# Nanobody changes against an HTH LytTR-type domain

The target is an HTH LytTR-type domain-containing protein from Erysipelotrichaceae.

Target: MKIHIELIEDENDEEIIIKTKDITKEVKDIQKFIQNRLKGVKRLVLYKDEEELFVPVEQILFFETSTDGVYAHTKNDAYVVKLRLYELEKELPDSFMRVSKSTIINLSKIMSLQKNITSSSLVRFMNSVKEVYVSRMYYKELKLRLHERSYYE

Starting nanobody, numbered sequentially: DVQLVESGGGLVQPGGSLRLSCAYSGSTSNIESIDWYRQAPGKERELVAGILFGVYGDADSTNYADSVKGRFTISRDSAKNTVYLQMNSLKPEDTAVYYCNAEVVTASSPADYWGQGTQVTVSS

Structure prediction before any mutation:
């Protein structure tokens, strides 16, 4: 597969074209990688004690709603988000996934997923004691996406 | 808290149809899903069908056990706070007590709410 770069005058005409005979898994993987690099915010404005903080999204483990607002959780802290959960869902890169009405998690930060037979499943994060529950109806999709993002064999 | 009331059970012949209703009330804005389970005598309670409530104008999503796909349909009337289970082509093995469940999930605590159950009997 050859790479060609063409300079153009109007940035509104910028495009990426993948010329292929067949839509293989490799071609779909390349498409997805490009879409992820072109999509999503890199930093969020978060709030604590009247202070504005500009936090890279990769430091965020999960977002949750509570009785007094939406919070972004990092390894050791939680910050106020002045966006609703559905607004966050639209702006975040596809490494984030909603797992209940109240929670969006960062798939790249998950250490483990524990299935509960009688209730919601539990997610644990890398290098943190924080844990979140996942709705039963999201479990299958979550497990699939974690396997897709993982190298095995 | 969430309260659930099932109705619509009864006795029906093989090949017949029933529609179960699950009326939900209370703190309903936090409901993730309404699911139908069933428990036959001497068996474990098993999931039959679930409806995941859509958020922010998204459509609801449905899920079915393999044993009921094509025969059962789950649906929601949000104006009536009611979830329905339409059961067609009923078989004797569908005989069970049917329970409605509401799942409420927060990051720190899950909760399940159950109805009282309604009996479905399929026999000649």
């Amino acid at each position: 597969m050859k790479i060609h770069i063409e300079l153009i005058e109007d940035e509104n005409d910028e495009e990426i074209i993948i010329k292929t005979k067949d839509i293989t898994k490799e071609v779909k993987d390349i498409q997805k990688f490009i879409q992820n690099r072109l999509k999503g915010v890199k930093r969020l404005v978060l709030y604590k004690d009247e202070e504005e903080l500009f936090v890279p999204v990769e430091q965020i483990l999960f977002f949750e709603t509570s009785t007094d607002g939406v919070y972004a959780h990092t390894k050791n802290d939680a910050y106020v988000v002045k966006l609703r959960l559905y607004e966050l869902e639209k702006e975040l890169p596809d490494s984030f996934m909603r797992v209940s009405k109240s929670t969006i998690i960062n798939l790249s930060k998950i250490m483990s997923l524990q299935k509960n037979i009688t209730s919601s499943s539990l997610v644990r994060f890398m290098n943190s004691v924080k844990e979140v529950y996942v709705s039963r109806m999201y479990y299958k999709e979550l497990k699939l996406r974690l396997h897709e993002r993982s190298y095995y064999e | 808290d969430v309260q659930l009331v099932e109705s619509g059970g009864g006795l029906v012949q093989p090949g017949g149809s029933l529609r179960l209703s699950c009326a939900y009330s209370g703190s309903t804005s936090n409901i993730e899903s309404i699911d139908w389970y069933r428990q036959a005598p001497g068996k474990e309670r098993e999931l039959v069908a679930g409806i995941l409530f859509g958020v922010y104008g998204d459509a609801d999503s449905t899920n079915y056990a393999d044993s009921v796909k094509g025969r059962f349909t789950i649906s929601r009337d949000s104006a009536k706070n009611t979830v329905y289970l339409q059961m067609n082509s009923l078989k004797p093995e569908d005989t069970a007590v049917y329970y409605c469940n509401a799942e409420v999930v927060t990051a720190s605590s899950p909760a399940d709410y159950w109805g009282q159950g309604t009996q479905v009997t399929v026999s000649s």

All structures and outcomes here come from comparing predicted interfaces, not from measurement.

## CDR1 and CDR3

If we swap in E32K, does the binder hold the target any differently from its parent, the best design so far?

Result: Yes, it is predicted to lose hold. In CDR1, E32 lies against target S100, K101 and S135 and hydrogen-bonds to the K101 backbone. The candidate has no reliable pose, perhaps partly because its lysine repels target K101.

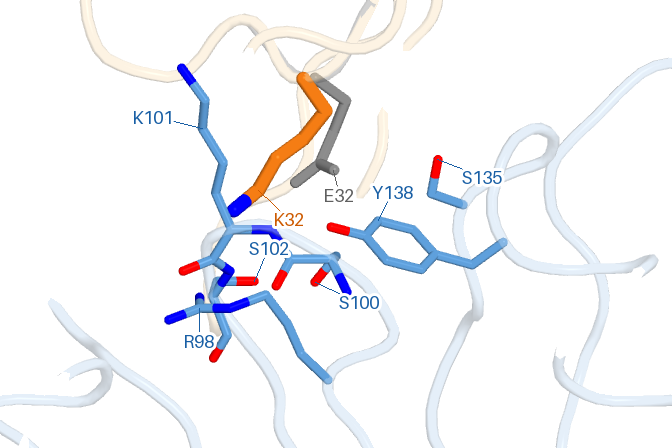
E32K overlaid on the parent's pose near target S100, K101 and S135, with the old side chain gray, the new one orange and target residues blue. In every panel, a dashed line is a polar contact in that particular model; a bond that most other predictions lack is treated as absent in the text.

What is the expected affinity change for T106I, A107L and P110N in CDR3?

Result: A decrease. In the parent, T106 only grazes the target, A107 nestles against target F62, E64 and V132, and P110 rests on target S120 and Y133. The candidate finds no dependable placement, and no single change can be blamed.

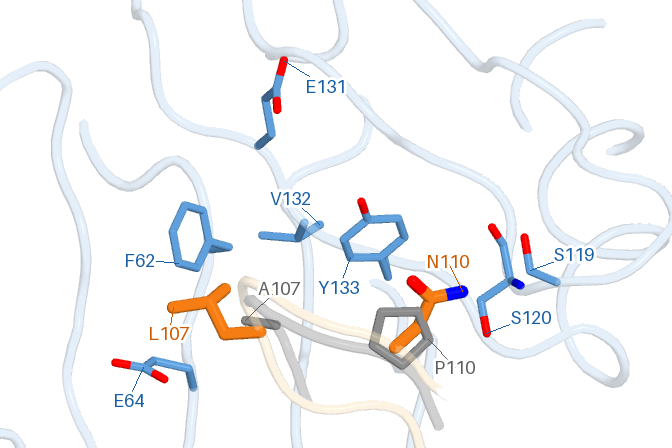
A107L and P110N near target F62, E64, V132 and Y133.

Is E32Y with T106N something I'd regret ordering?

Result: Probably; predicted binding gets worse. The pose is again uncertain. Trading a well-connected glutamate for an uncharged ring seems a likelier cause than changing the peripheral T106.

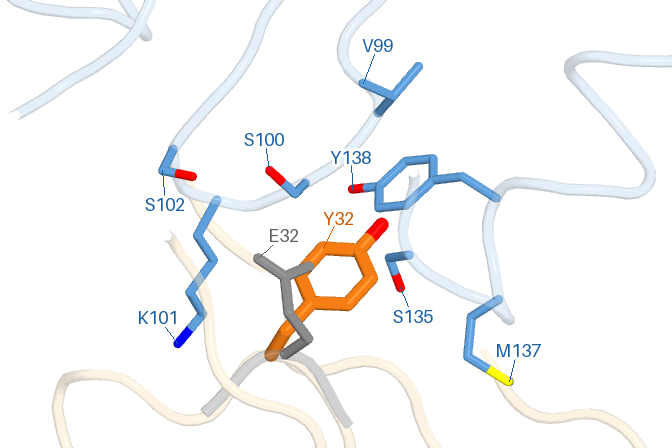
E32Y overlaid on the parent's pose near target S100, K101 and S135.

Do E103D, A107I and D112E in CDR3 improve binding, or are they a liability?

Result: They are a predicted liability. The parent's E103 and D112 form salt bridges with target R136. The candidate keeps both charges but cannot be placed reliably, so altered reach or the bulkier I107 may be responsible.

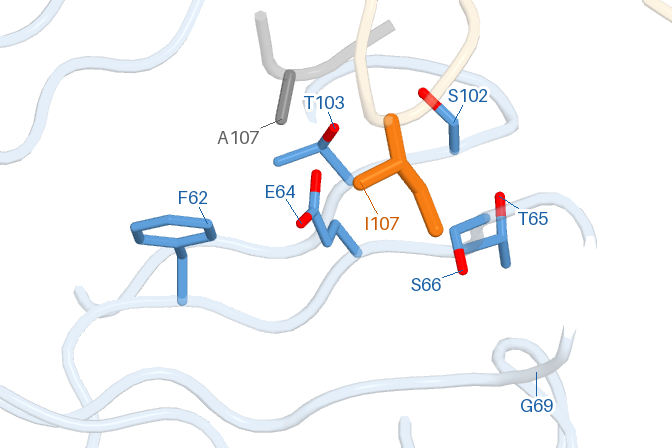
A107I overlaid on the parent's pose near target F62, E64 and T103.

## Around target M137 and R136

Is I51F in CDR2 positive, negative or null for affinity?

Result: Null, most likely, by prediction. I51 only brushes target M137, and F51 makes no lasting contact. Binder E103 loses its hydrogen bond to target S135 at no evident cost. The parent stays.

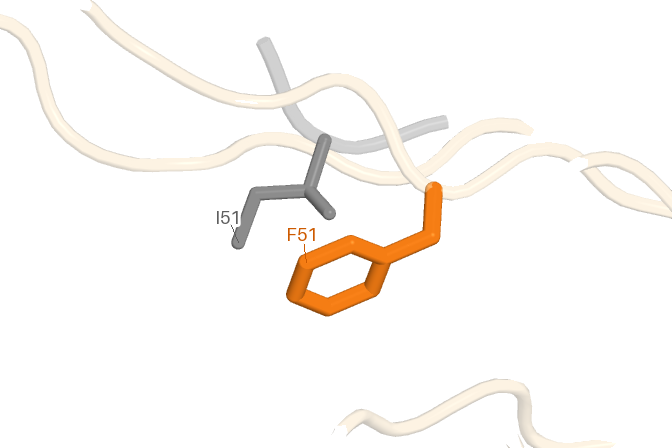
I51F, with no target residue close enough to draw.

If we swap in S33G in CDR1, does the hold change?

Result: Yes, it is predicted to hold far better, and this candidate becomes the parent. Both serine and glycine merely skim target M137, while binder V55 gains contact with target R98. Glycine may let the loops settle differently, but the contacts do not explain so large a gain.

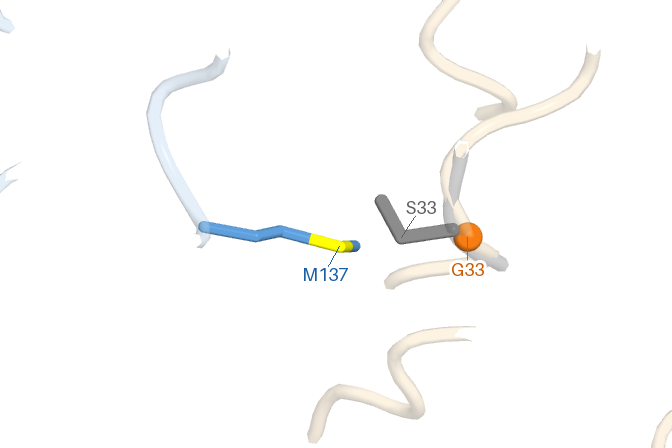
S33G beside target M137.

What is the expected affinity change for E103N?

Result: A large decrease. E103 hydrogen-bonds to target S120, S135 and the R136 backbone, besides pairing with the R136 charge. Asparagine is shorter and neutral, so it probably cannot sustain this network, and no convincing pose emerges.

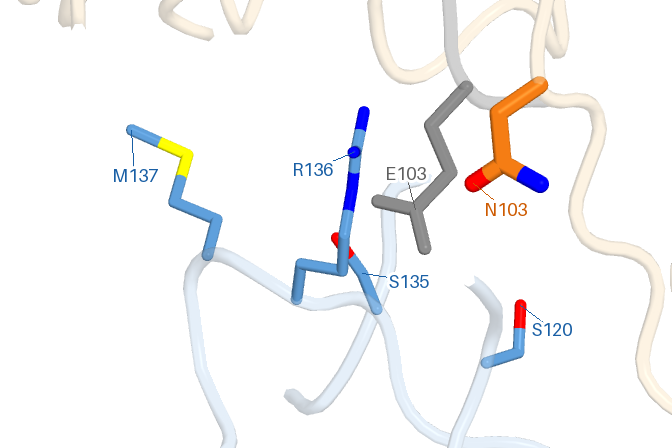
E103N near target S120, S135 and R136.

Would I regret ordering E32W, G33L and L52Y together?

Result: Probably; predicted binding gets far worse. The parent's E32 meets target K101, G33 skims target M137, and L52 in CDR2 lies on target M137 and Y138. All three side chains grow, so crowding may explain why the pose becomes uncertain.

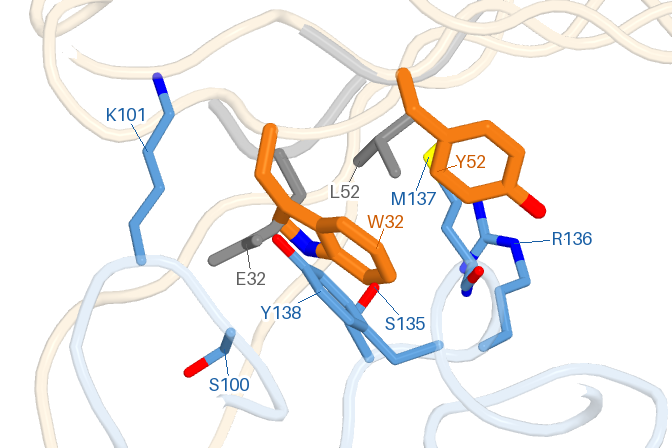
E32W and L52Y overlaid on the parent's pose near target K101, M137 and Y138.

Do S29G in CDR1, with N101F and T106I in CDR3, help or hurt?

Result: They hurt predicted binding. G29 loses the backbone hydrogen bond to target K101, and I106 remains peripheral. A phenyl ring cannot replace binder N101's hydrogen bond to target R136, and binder D112's salt bridge also disappears. Disrupting the arginine's partners plausibly contributes.

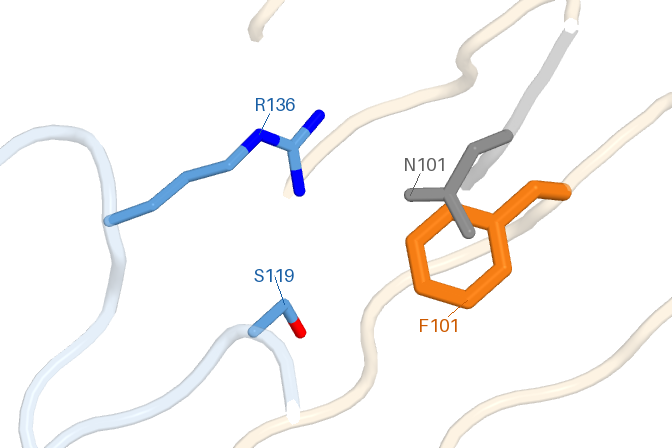
N101F near target S119 and R136.

## The Y133 strand and neighboring loops

How does F53M in CDR2, with P110A in CDR3, rate for affinity?

Result: Positive, most likely, in the model, and both changes pass to the new parent. Position 53 still grazes target K101, and position 110 still rests on target Y133. Binder A107 gains a backbone hydrogen bond to target T103, though the V55 contact with target R98 and the E103 bond to target S120 go. Removing proline may relax CDR3, but neither change is tested alone.

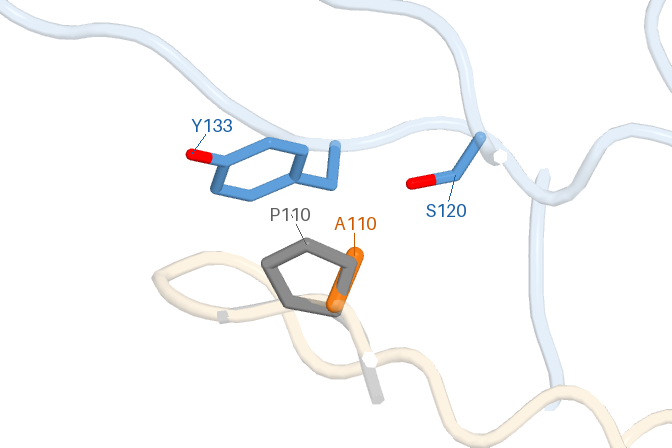
P110A near target S120 and Y133.

If we swap in M53Y and E103S, does the binder hold any differently?

Result: Yes, its predicted hold is much weaker. Y53 makes no consistent contact. S103 still hydrogen-bonds to target R136 but gives up the salt bridge and the contacts with target S135. New bonds from binder Y56 to target Y86 and R98 apparently cannot compensate.

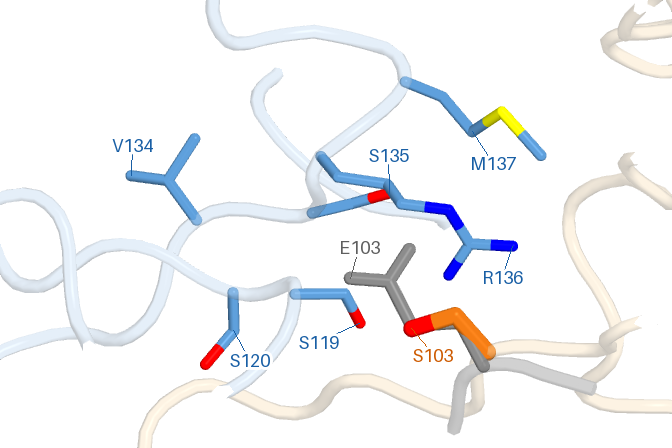
E103S near target S135 and R136.

What affinity change is expected for A107L with A110V?

Result: A large decrease. L107 reaches target F62 and V110 reaches target S120, but position 107 loses its backbone hydrogen bonds to target T103 and Y133. The added bulk probably pushes CDR3 away from the target strand.

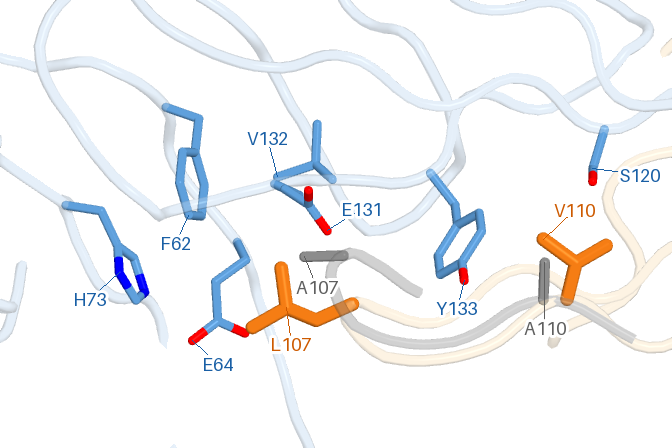
A107L and A110V near target F62, S120, V132 and Y133.

Is E32W alone something I'd regret ordering?

Result: Probably; predicted binding gets far worse. This change is enough to leave the pose in doubt, suggesting that a bulky neutral ring cannot replace glutamate against target S100, K101 and S135.

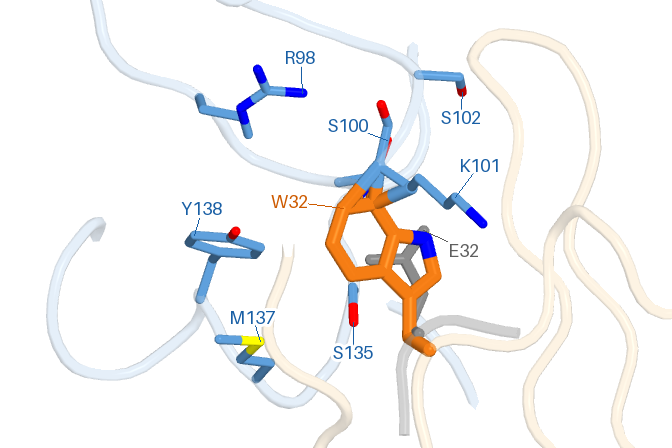
E32W near target S100, K101 and S135.

Do Y56A in CDR2, with E103L and S108R in CDR3, improve binding or impair it?

Result: They are predicted to impair it. A56 still touches target Y86, and R108 gains a salt bridge with target E64. L103 lies against target S135, R136 and M137, but its nonpolar side chain forfeits the glutamate's bonds, which probably outweighs that gain.

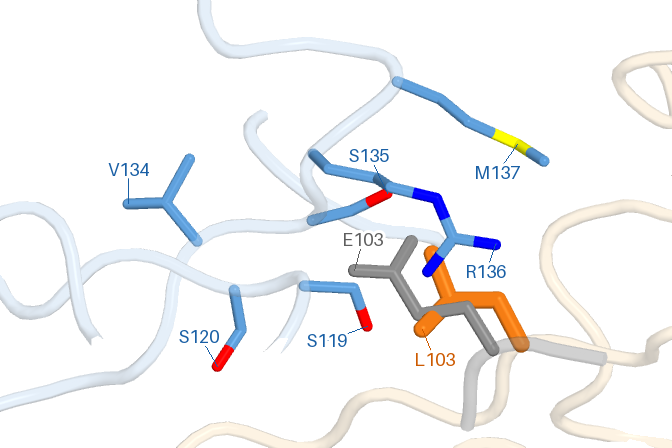
E103L near target S135, R136 and M137.

## The K101 loop and the CDR3 contact surface

Is N30G in CDR1, with L52A and M53F in CDR2, positive, negative or null?

Result: Positive, most likely, as modelled, and this candidate becomes the parent. G30 now brushes target K101, as does the restored F53. A52 keeps target M137 but lets go of Y138. Binder V55 regains target R98, and binder E103 regains target S120. Smaller side chains may permit closer seating, though the credit cannot be divided.

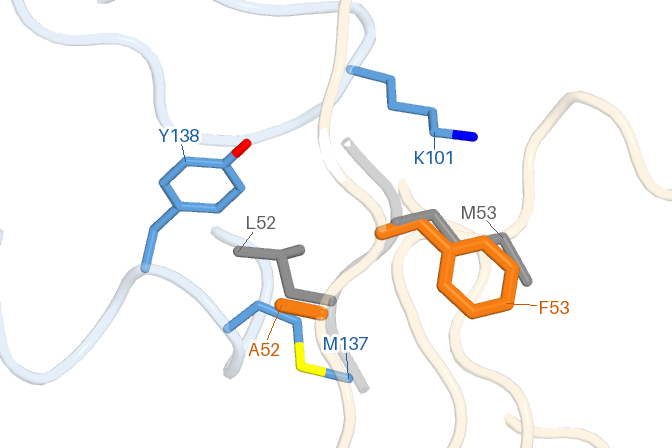
L52A and M53F near target K101, M137 and Y138.

If we swap in E32D, is the hold any different?

Result: Yes, it is predicted to loosen. D32 keeps the charge and the hydrogen bond to the target K101 backbone, but its packing shifts from K101 to M137. CDR3 adds contacts without rescuing the candidate, so glutamate's length seems to matter too.

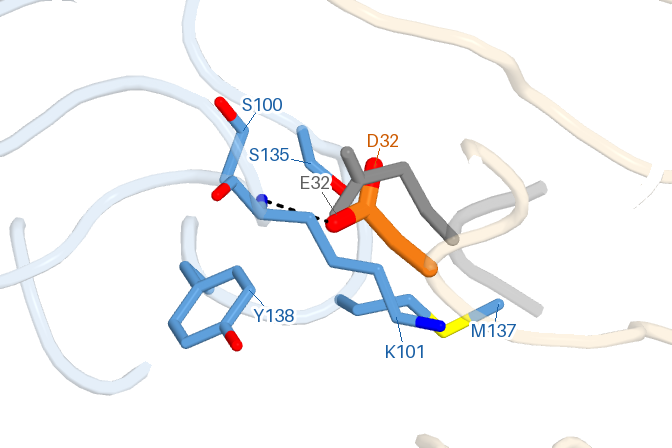
E32D near target S100, K101, S135 and M137.

What is the expected affinity change for A107V with S108M?

Result: A large decrease. M108, like the serine, hardly meets target Y133. V107 reaches target F62 and keeps the backbone pairing with Y133, but loses the bond to target T103. Binder V105 also loses its backbone bond to target S102. Even valine may be too large here, though it is not tested alone.

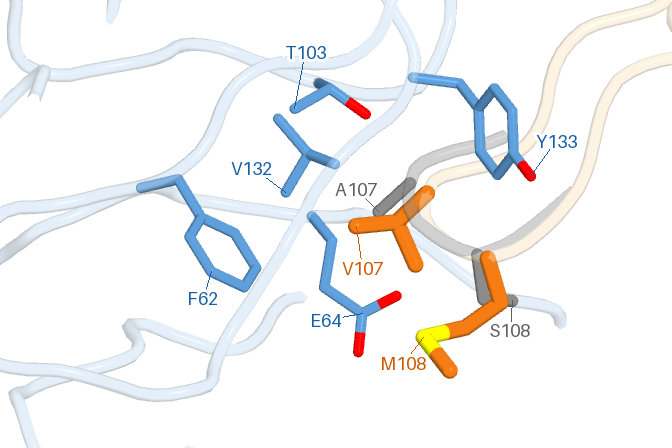
A107V and S108M near target F62, T103 and Y133.

Would I regret ordering S29Y with E103V?

Result: Probably; predicted binding gets far worse. Y29 loses the backbone bond to target K101. V103, short and nonpolar, only grazes target S119 and R136, abandoning the glutamate's network. New contacts between binder D112 and target S119 seem a poor substitute.

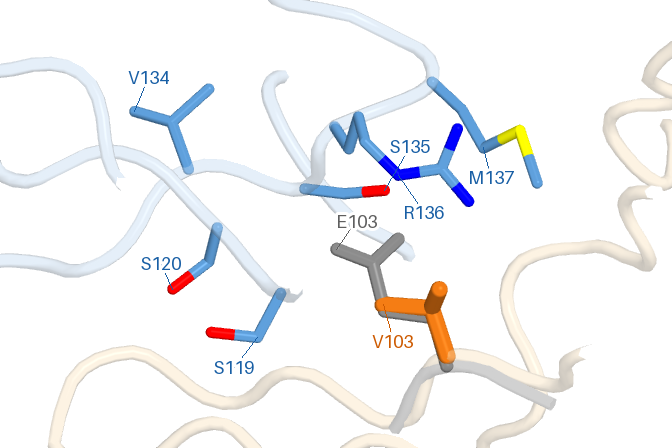
E103V near target S120, S135 and R136.

## What this target wants

The best design carries N30G, S33G, L52A and P110A, with position 53 back to phenylalanine. It is predicted to bind far better than the start, with moderate confidence in its interface.

Final sequence: DVQLVESGGGLVQPGGSLRLSCAYSGSTSGIEGIDWYRQAPGKERELVAGIAFGVYGDADSTNYADSVKGRFTISRDSAKNTVYLQMNSLKPEDTAVYYCNAEVVTASSAADYWGQGTQVTVSS

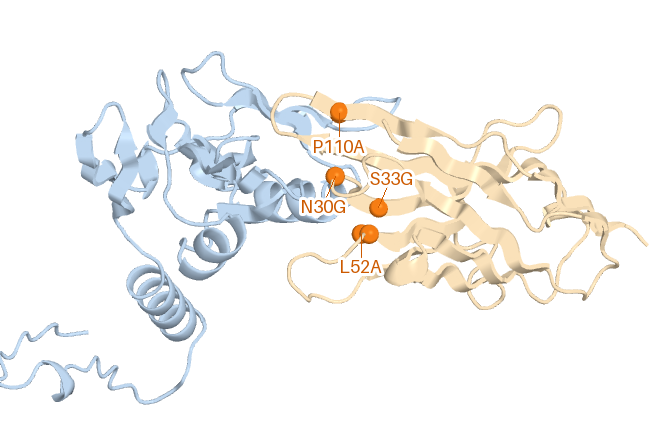
The final complex, with the target pale blue, the binder pale orange and side chains that differ from the start as orange spheres.

The predictions favor acidic and polar partners around target R136: binder D35, N101, D112 and especially E103. They also favor E32 against target S100, K101 and S135, alongside backbone bonds from binder S29 and I31 to K101. Every candidate replacing E32 or E103 fares worse, even with aspartate.

Along target V132 and Y133, they favor a close-lying CDR3, with V105 providing packing and alanines at 107 and 110. Binder V55 and Y56 cover target R98 and Y86. Small residues suit the CDR1 and CDR2 edge: glycine at 33 has direct support, while G30 and A52 are supported only as part of a group.

The predictions argue against positive charge or rings at binder position 32, against losing the glutamate at 103 and, less certainly, against bulk at 107. Extra packing does not appear to repay lost salt bridges or backbone hydrogen bonds.